The target was a contact-dependent growth inhibition system immunity protein from Cronobacter, or possibly one domain of it. The site was mostly helical, combining hydrophobic side chains and a pair of alanines with many charged residues, some on adjoining loops.

Target sequence: MINFRTTIGSTNVDKEYSKLSPLEQWFESMLDVPFDEFTIEDLCRSVRQKLCINYLLSKVLDVLKEDPMAGENYDGELIAAIAALKATDVESQAEIFQKIKSRINTIDISSVDEELKKDIVTINEIIT

The binder was an antibody Fv with these starting sequences: VH: QVQLQESGPGLVKPSQTLSLTCSFSGFSLTVPGDEVGWIRQPSGKGLEWLAYINYDGSTVYNPSLKSRLTISKDTSKNQVSLKITSVTAADTAVYFCARADIFQKLYWGQGTLVTVSS VL: DIQMTQSTSSLSASVGDRVTITCRASQRIYNWLAWYQQKPGKAVKLLIYYADNLESGVPSRFSGSGSGTDYTLTISSLQQEDFATYFCQQSKDYPWTFGQGTKLEIK

Predicted starting complex, target first:
């Protein structure tokens, strides 16, 4: 079972939960959730925060295979999360990342909004 | 609590190698996601990120300075070191050690002034 | 490299004032922006990370906002201890880069 506890561990051992920021509270609440059981919202948040990308890229690919416009709050939310990554975040899984790029590039860009177009361009500029 | 303290020579002559050491406590640089790095600030100028080293020993350098920089760690002593070769007056600055956590929050040392002068 | 620009290098204000400091990135940084406070002879202090998350122990008068390329630090009611230099910093891409700083001085 792979989760944040087995990869990173708790980072707030000395603080009470109520004194943590909302982001820190979310992370502590997710420690024992298996990566395979992440909701779309959890996956998007984890990717935006650059957490455990080496372990999560295969899940990202699986979700995009089902729906390249995947998201919880809006279509393309997962693409927007991926656009926040840098080359060093993905380089150890470059083969999977190339498959992710290929899947995203199946989207007809004439049918998507300008913000999503910018995100797709950004993703294509991440060179591994 | 996380604490970092820099130590360095104070004064270095041009063309010599500047060596800096960061001693830290409150974390051990053995946890995935932890990084320690170096930032400098020339007098009256902005901050410049130099290098960091990961828990697993991998390193990242500022490309504009990469040929002159070496970062290393000694995890058993909770220390990170930076060397800058062939220094000039342009390397005069306050040098800070900083820890980045998994949310890329920086925790800074007090800084140490290094002056390059003959 | 992603350039970070703070619009003013120096700002004068009185205790009790509402102060805003703006930081602009040369490209989208996806909220990977932090705000730091620097006082002479003191360690640099983290105030805000990931654009709007208040660090533990930082007074609630500090807040961050923004998205895309434009980000703001706000001090809602300035206190005597808040006179310092404030820097923004991006962590979207290496090298991580900083704004040039805004020195907040007492009027």
């Amino acid at each position: 079972m792979i989760n944040f506890r087995t990869t990173i561990g708790s980072t707030n051992v000395d603080k009470e939960y109520s004194k943590l920021s909302p982001l820190e509270q979310w992370f502590e609440s997710m420690l024992d959730v298996p990566f395979d059981e992440f909701t779309i919202e959890d996956l998007c948040r984890s990717v935006r925060q650059k957490l455990c990308i080496n372990y999560l890229l295969s899940k990202v690919l699986d979700v995009l295979k089902e729906d390249p416009m995947a998201g919880e709050n809006y279509d393309g939310e997962l693409i927007a999360a991926i656009a926040a990554l840098k080359a060093t975040d993905v380089e150890s899984q470059a083969e999977i990342f190339q498959k992710i790029k290929s899947r995203i590039n199946t989207i007809d860009i004439s049918s998507v909004d300008e913000e999503l177009k910018k995100d797709i361009v950004t993703i294509n500029e991440i060179i591994t | 609590q996380v604490q970092l303290q820099e130590s360095g020579p104070g004064l270095v002559k041009p063309s010599q190698t500047l060596s800096l050491t960061c001693s830290f406590s409150g974390f051990s640089l053995t946890v995935p996601g932890d990084e320690v790095g170096w930032i400098r600030q020339p007098s009256g100028k902005g901050l410049e990120w130099l290098a960091y080293i990961n828990y697993d020993g991998s390193t990242v350098y500022n490309p504009s300075l990469k040929s002159r920089l070496t970062i290393s760690k000694d995890t058993s002593k909770n220390q990170v070191s930076l060397k800058i070769t062939s220094v000039t007056a342009a390397d005069t600055a306050v040098y800070f050690c900083a820890r980045a956590d998994i949310f890329q929050k920086l925790y800074w040392g007090q800084g140490t002034l290094v002056t390059v002068s003959s | 490299d992603i350039q970070m620009t703070q619009s003013t290098s120096s700002l004068s204000a009185s205790v009790g004032d509402r102060v805003t400091i703006t930081c602009r990135a040369s490209q989208r940084i996806y909220n990977w922006l932090a705000w730091y406070q620097q006082k002479p002879g003191k360690a640099v202090k983290l105030l805000i990370y990931y654009a709007d998350n208040l660090e533990s122990g930082v007074p609630s008068r500090f807040s961050g906002s923004g998205s895309g390329t434009d980000y703001t630090l706000t001090i809602s009611s300035l206190q005597q201890e808040d006179f310092a230099t404030y820097f923004c910093q991006q962590s979207k891409d290496y090298p991580w880069t900083f704004g040039q700083g805004t020195k907040l001085e007492i009027k």

Residues are numbered sequentially along each chain, not by an antibody numbering scheme. All structures and effects on binding described here were predicted by computation, and none was measured at the bench.

At the start, heavy-chain I102 and F103 in CDR-H3 covered a hydrophobic patch formed by target I8, L23, F27 and L51, while heavy-chain K105 paired with target E24. The light chain met the target at S21, R48 to K50, A83 to K86, and the helix carrying E115, D119 and T122.

## Design 1: light-chain Y49R

The light-chain framework mutation Y49R was expected to reduce affinity. The tyrosine had hydrogen-bonded to target S21, whereas arginine only grazed target L23 and Q49. The salt bridge from heavy-chain K105 to target E24 also disappeared, as did the packing of light-chain Y50 on target Q49, suggesting that the mutation disturbed its neighbours too.

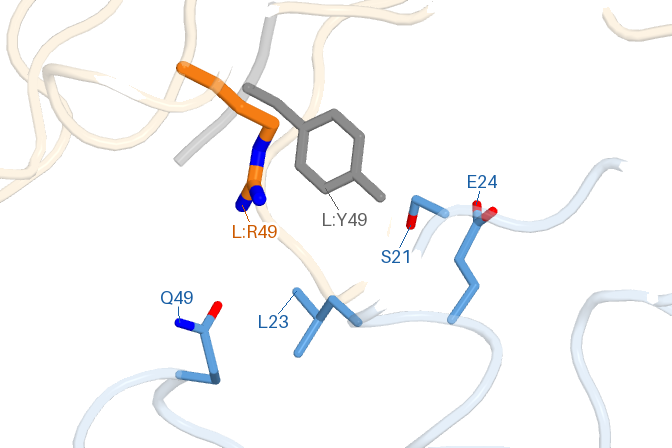
Light-chain Y49R, with the old side chain in gray, the new one in orange, and target S21, L23, E24 and Q49 in blue. In every panel, a dashed line is a polar contact in that particular model; the description keeps to bonds found in a majority of the models.

## Design 2: light-chain R28K/Y30N/N53Y/S91P

With light-chain R28K/Y30N/N53Y/S91P, predicted affinity was far lower than at the start. R28 had formed salt bridges with target E115 and D119, and Y30 had lain against target A83, A84 and T122 while hydrogen-bonding to D119. The S91 backbone had bonded to target K50, and N53 had made only glancing contacts. The variant could not be placed reliably on the target, so the damage could not be traced to one mutation.

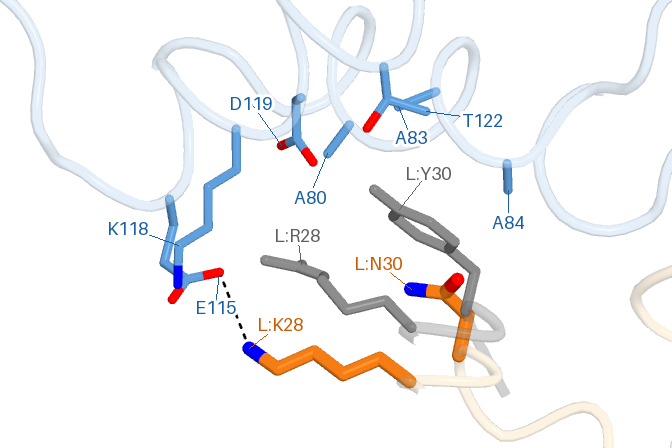
Light-chain Y30N and R28K with target A83, A84, E115, D119 and T122.

## Design 3: CDR-H1, L1 and L3

Heavy-chain V31I/P32E with light-chain W32Q/K92H left predicted affinity about the same. Both heavy-chain positions stayed at the fringe of the site, near target I8. In the light chain, Q32 lost the tryptophan's packing on target Q49 and K50 and its hydrogen bond to the R48 backbone. H92, however, reached target K86, and light-chain D93 gained a salt bridge to that lysine. Gains and losses may have cancelled, and the starting design was retained.

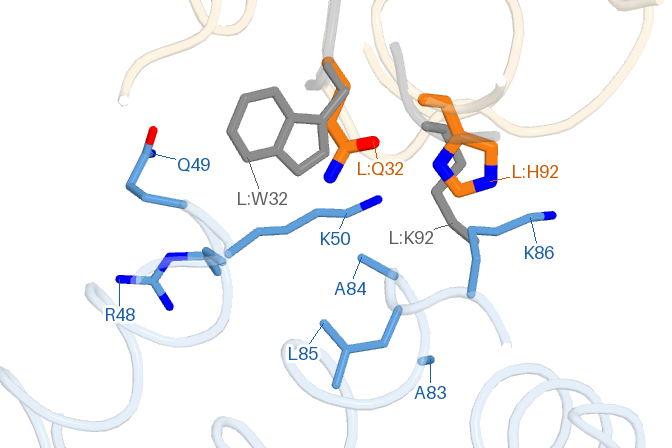
Light-chain K92H and W32Q beside target R48 to K50 and A83 to K86.

## Design 4: light-chain K92H

On its own, light-chain K92H was expected to enhance affinity. The lysine had touched target A84 and made hydrogen bonds to target K50 and the L85 backbone. Histidine instead rested against target K86, which also gained packing and a salt bridge with light-chain D93. Replacing a positive side chain with a mostly neutral ring plausibly made this part of CDR-L3 a better partner for a lysine. Although light-chain R28 lost its salt bridge to target E115 and light-chain Y30 its hydrogen bond to target D119, this became the best design so far.

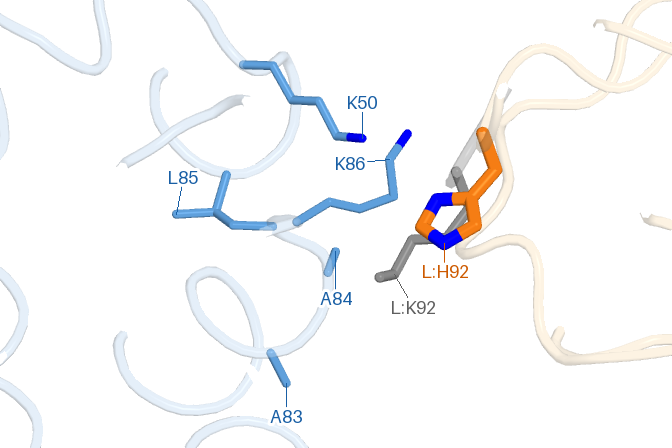
Light-chain K92H with target K50, A84, L85 and K86.

## Design 5: heavy-chain P32I

Adding heavy-chain P32I made essentially no difference to predicted affinity. Isoleucine packed against target T7 and I8, which proline had only brushed, while a hydrogen bond from light-chain S56 to target K15 was lost. Extra contact at this edge seemed to offer little net benefit, and the mutation was not kept.

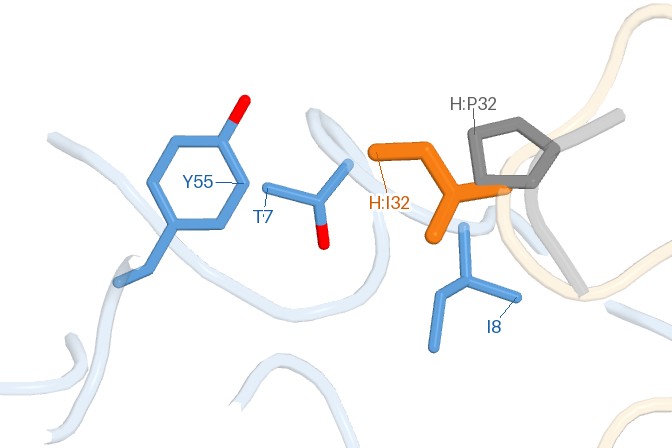
Heavy-chain P32I near target T7, I8 and Y55.

## Design 6: light-chain H92A

The light-chain H92A variant was expected to be a weaker binder than the best design so far. Alanine recovered the backbone hydrogen bond to target K50 but gave up the packing on target K86, and light-chain D93 lost its salt bridge there. Simply removing the original lysine's charge therefore seemed insufficient: the histidine ring itself probably helped to engage K86.

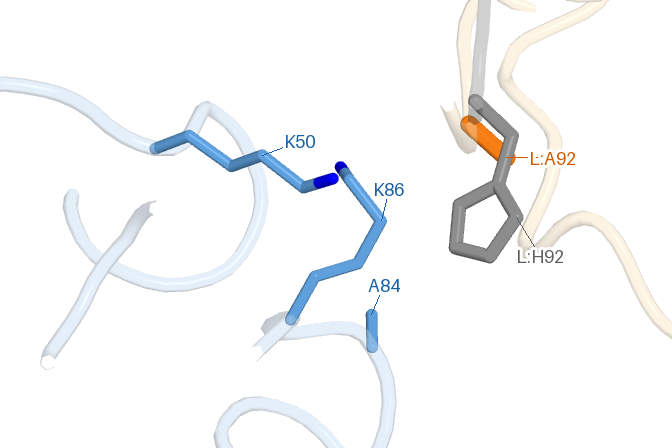
Light-chain H92A with target K50, A84 and K86.

## Design 7: light-chain W32Q

Predicted affinity was lower when light-chain W32Q was made alone. Tryptophan had lain against target Q49 and K50, but glutamine only skimmed target R48, K50 and A84, and a new contact between light-chain Y50 and target R48 did not compensate. A broad ring can cover the nonpolar stems of long polar side chains better than a flexible amide can. This loss may have masked the benefit of K92H in design 3.

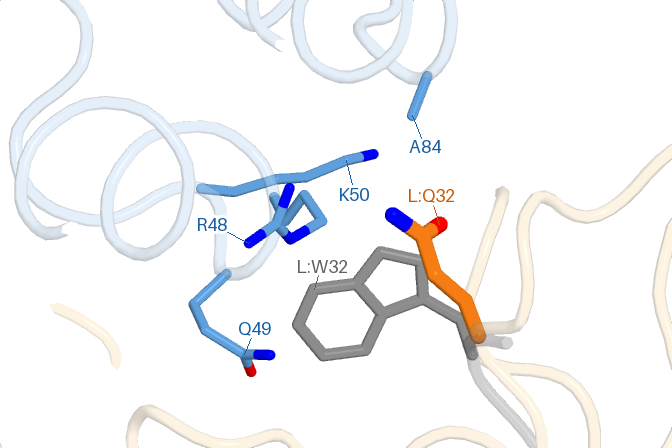
Light-chain W32Q beside target R48, Q49, K50 and A84.

## Design 8: light-chain Y30E

Light-chain Y30E was expected to reduce affinity sharply. The tyrosine ring had covered target A83 and A84, and with glutamate no dependable binding arrangement emerged. Alanine methyl groups offer a carboxylate nothing in exchange for the water it would shed, a likely reason for the mismatch.

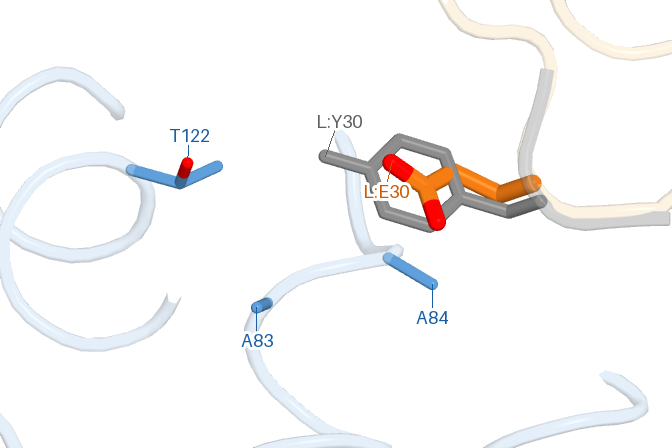
Light-chain Y30E with target A83, A84 and T122.

## Design 9: four aromatic positions

Heavy-chain F103D with light-chain Y30R/W32F/Y49D gave a far lower predicted affinity. Heavy-chain F103 had sat on target L23 and F27. In the light chain, Y30 had covered the target's alanine pair, W32 had met target Q49 and K50, and Y49 had contacted target S21 and L23. Three rings became charged groups, probably a poor match for these partly hydrophobic surfaces, but the modelled complex was too uncertain to reveal new contacts.

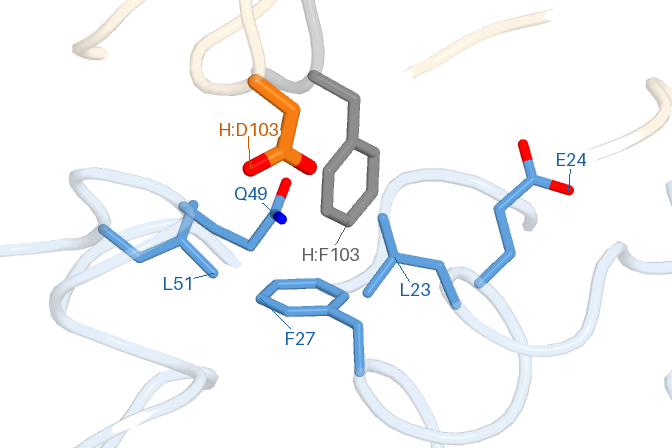
Heavy-chain F103D, overlaid on the earlier design's pose, with target L23, E24, F27 and L51.

## Design 10: light-chain Y30K/Y49F/Y50N/N53G

The design carrying light-chain Y30K/Y49F/Y50N/N53G was expected to be a much weaker binder. The mutations removed the ring over target A83 and A84, the hydroxyl near target S21, the ring against target Q49 and the side chain touching target L23. Cumulative loss of packing was a plausible cause, although there was no trustworthy model of the complex to confirm it.

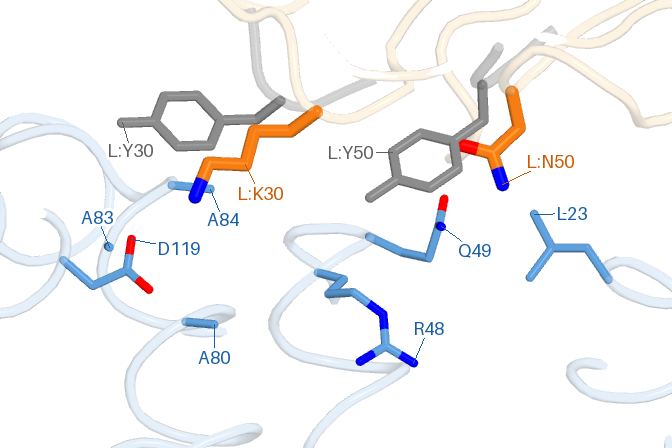
Light-chain Y30K and Y50N with target L23, R48, Q49, A83 and A84.

## Design 11: light-chain Y30F

Predicted affinity was higher with light-chain Y30F. Phenylalanine covered target A83 and A84 just as tyrosine had, and the only other change was the loss of the hydrogen bond from light-chain S56 to target K15, so the contacts did not explain the gain. One possibility was that the hydroxyl, no longer bonded to target D119 after K92H, had become a burden beside a nonpolar surface. Y30F joined K92H in the best design so far.

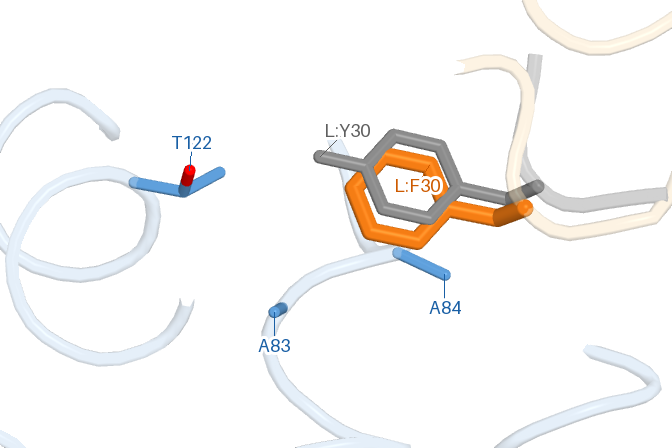
Light-chain Y30F beside target A83, A84 and T122.

## Design 12: light-chain Y50Q

Light-chain Y50Q was expected to reduce affinity. The tyrosine's packing against target Q49 was replaced by a hydrogen bond to the same residue. A bond between two flexible amides must compete with water, and here it was apparently worth less than the contact made by the ring.

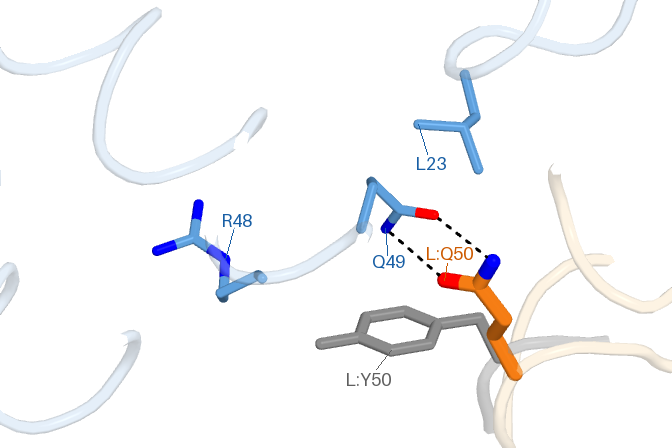
Light-chain Y50Q with target L23, R48 and Q49.

## Design 13: heavy-chain F103L

Heavy-chain F103L made predicted affinity far lower. Phenylalanine had spanned target L23, E24 and F27, whereas leucine held only L23. New packing of heavy-chain I102 on target I8 and light-chain N53 on target L23 did not make up the difference. Because leucine is also hydrophobic, this single mutation suggested that the position depended on the size and flat shape of the ring.

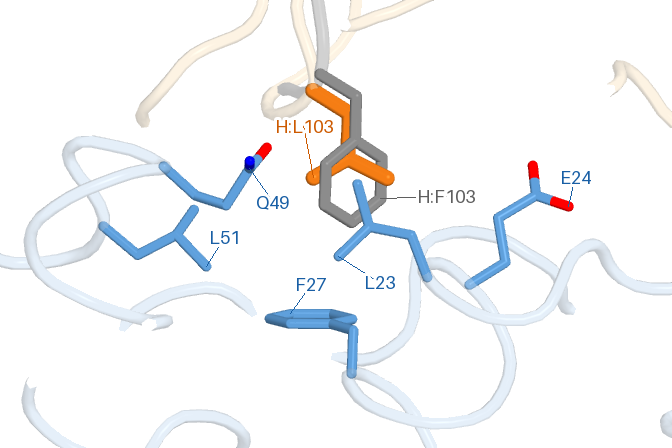
Heavy-chain F103L among target L23, E24, F27, Q49 and L51.

## Design 14: CDR-H2, H3 and L1

Combining heavy-chain V60I/I102L/K105R with light-chain F30Y was expected to give a much weaker binder. In the heavy chain, position 60 stayed clear of the target, L102 kept the contacts with target F27 and L51 and added I8, and R105 preserved the salt bridge to target E24. R105 also packed against E24, while heavy-chain F103 ceased to do so. Light-chain Y30 still covered the alanine pair, though it undid a favorable mutation. These modest changes did not readily account for so large a drop.

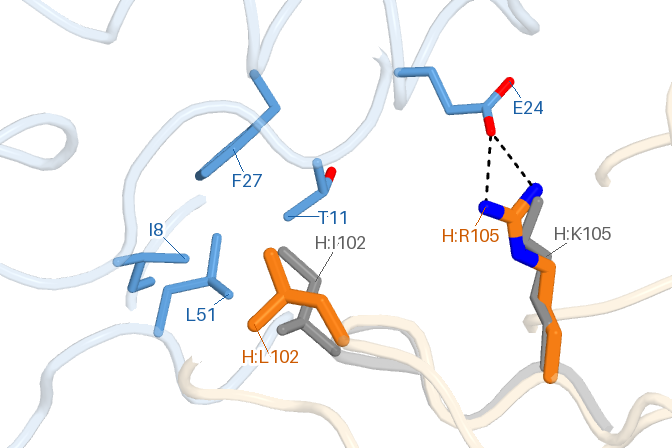
Heavy-chain I102L and K105R with target I8, E24, F27 and L51.

## Design 15: CDR-H3, L2 and L3

Heavy-chain F103V/K105Y together with light-chain S56Y/H92M was expected to reduce affinity greatly. The heavy chain lost the ring on target L23, E24 and F27 and the charge paired with E24. The light chain lost a serine bonded to the backbone of target K19 and the histidine near target K86. The variant's position on the target remained unresolved. Design 13 made F103V a reasonable suspect, but its effect was not isolated.

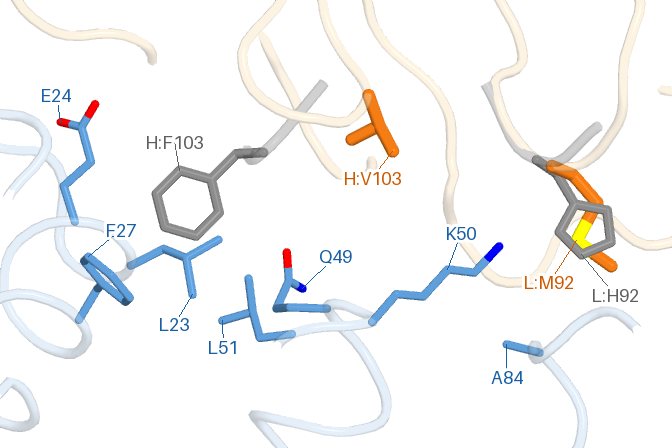
Heavy-chain F103V and light-chain H92M, overlaid on the earlier design's pose, with target L23, F27, K50 and A84.

## Design 16: heavy-chain P32S/L106F and CDR-L1

For heavy-chain P32S/L106F with light-chain F30Y/W32Y, predicted affinity was far lower. Heavy-chain S32 lost the proline's faint contact with target T7 and I8, and position 106 had no lasting target contact before or after. Light-chain Y30 stayed on the alanine pair, while light-chain Y32 hydrogen-bonded to the backbone of target R48 and packed against R48, K50 and A84. The contacts offered no clear cause, leaving an indirect effect on heavy-chain loop shape as one possibility.

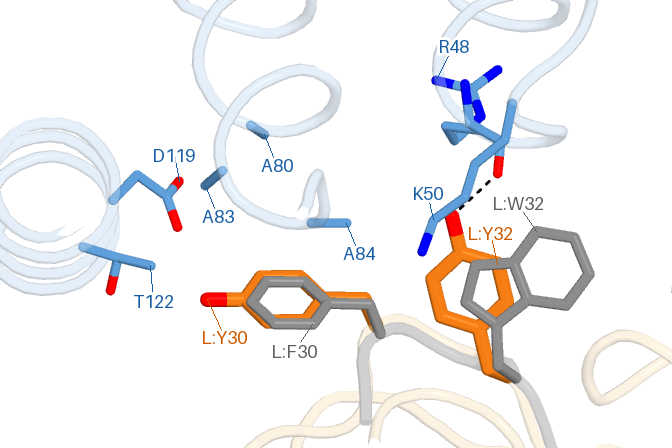
Light-chain W32Y and F30Y with target R48, K50, A83 and A84.

## Design 17: heavy-chain E35G/Q104R and CDR-L1

Heavy-chain E35G/Q104R with light-chain F30Y/W32Y was expected to give a stronger binder, and all four mutations were kept. Heavy-chain R104 hydrogen-bonded to the backbone of target Q49, whereas the glutamine had made no persistent contact. Heavy-chain position 35 remained off the target. In the light chain, Y30 stayed on the alanines, Y32 bonded to the backbone of target R48 and lay against K50 and A84, and H92 gained a hydrogen bond to target K86.

Design 16 had the same light-chain mutations, so the gap between the two arose from their heavy chains. The new arginine bond may have helped, but its effect could not be separated from that of E35G or from the absence of P32S/L106F.

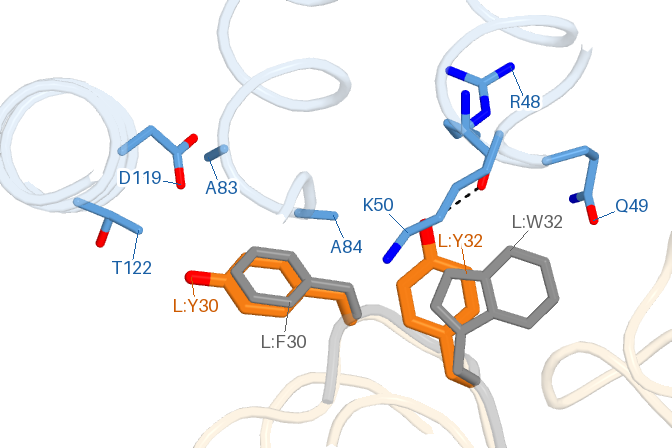
Light-chain W32Y and F30Y beside target R48, Q49, K50, A83 and A84.

## What the target wanted from a binder

Design 17 was the best overall, with a predicted affinity far higher than that of the starting design. It differed from the start by heavy-chain E35G/Q104R and light-chain W32Y/K92H.

Final sequences: VH: QVQLQESGPGLVKPSQTLSLTCSFSGFSLTVPGDGVGWIRQPSGKGLEWLAYINYDGSTVYNPSLKSRLTISKDTSKNQVSLKITSVTAADTAVYFCARADIFRKLYWGQGTLVTVSS VL: DIQMTQSTSSLSASVGDRVTITCRASQRIYNYLAWYQQKPGKAVKLLIYYADNLESGVPSRFSGSGSGTDYTLTISSLQQEDFATYFCQQSHDYPWTFGQGTKLEIK

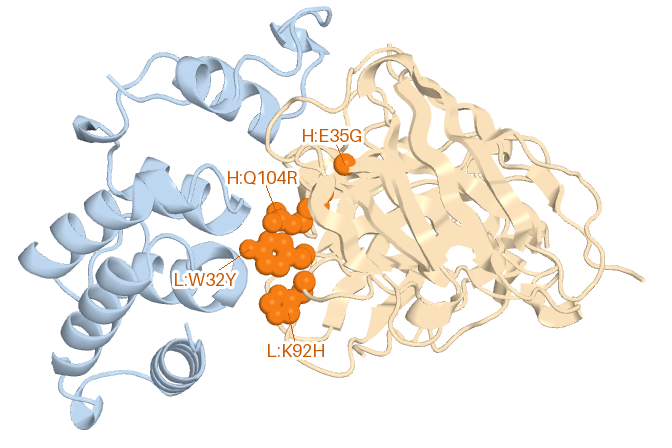
The whole final complex, with the target in pale blue, the binder in pale orange and the side chains that differ from the start as orange spheres.

The predictions favored an interface carried by aromatic rings. Heavy-chain position 103 did best with phenylalanine against target L23 and F27. Light-chain position 30 called for a ring over target A83 and A84: phenylalanine was preferred in the direct comparison, although the best design had tyrosine. Tryptophan or, in the final combination, tyrosine at light-chain position 32 suited target R48 to K50, and light-chain tyrosines 49 and 50 suited target S21, L23 and Q49.

Around these rings, the predictions favored light-chain H92 and D93 engaging target K86. The best design also retained heavy-chain I102 on target F27 and L51, along with salt bridges from heavy-chain K105 to target E24 and from light-chain R28 to target D119, and it added heavy-chain R104 at the target Q49 backbone. None of those four positions was tested alone.

The predictions disfavored replacing interface rings with charged, amide or smaller aliphatic side chains, even when a hydrogen bond was gained. Extra packing near target T7 and I8 brought no clear benefit, and several conservative mutations made together could still lower predicted affinity greatly.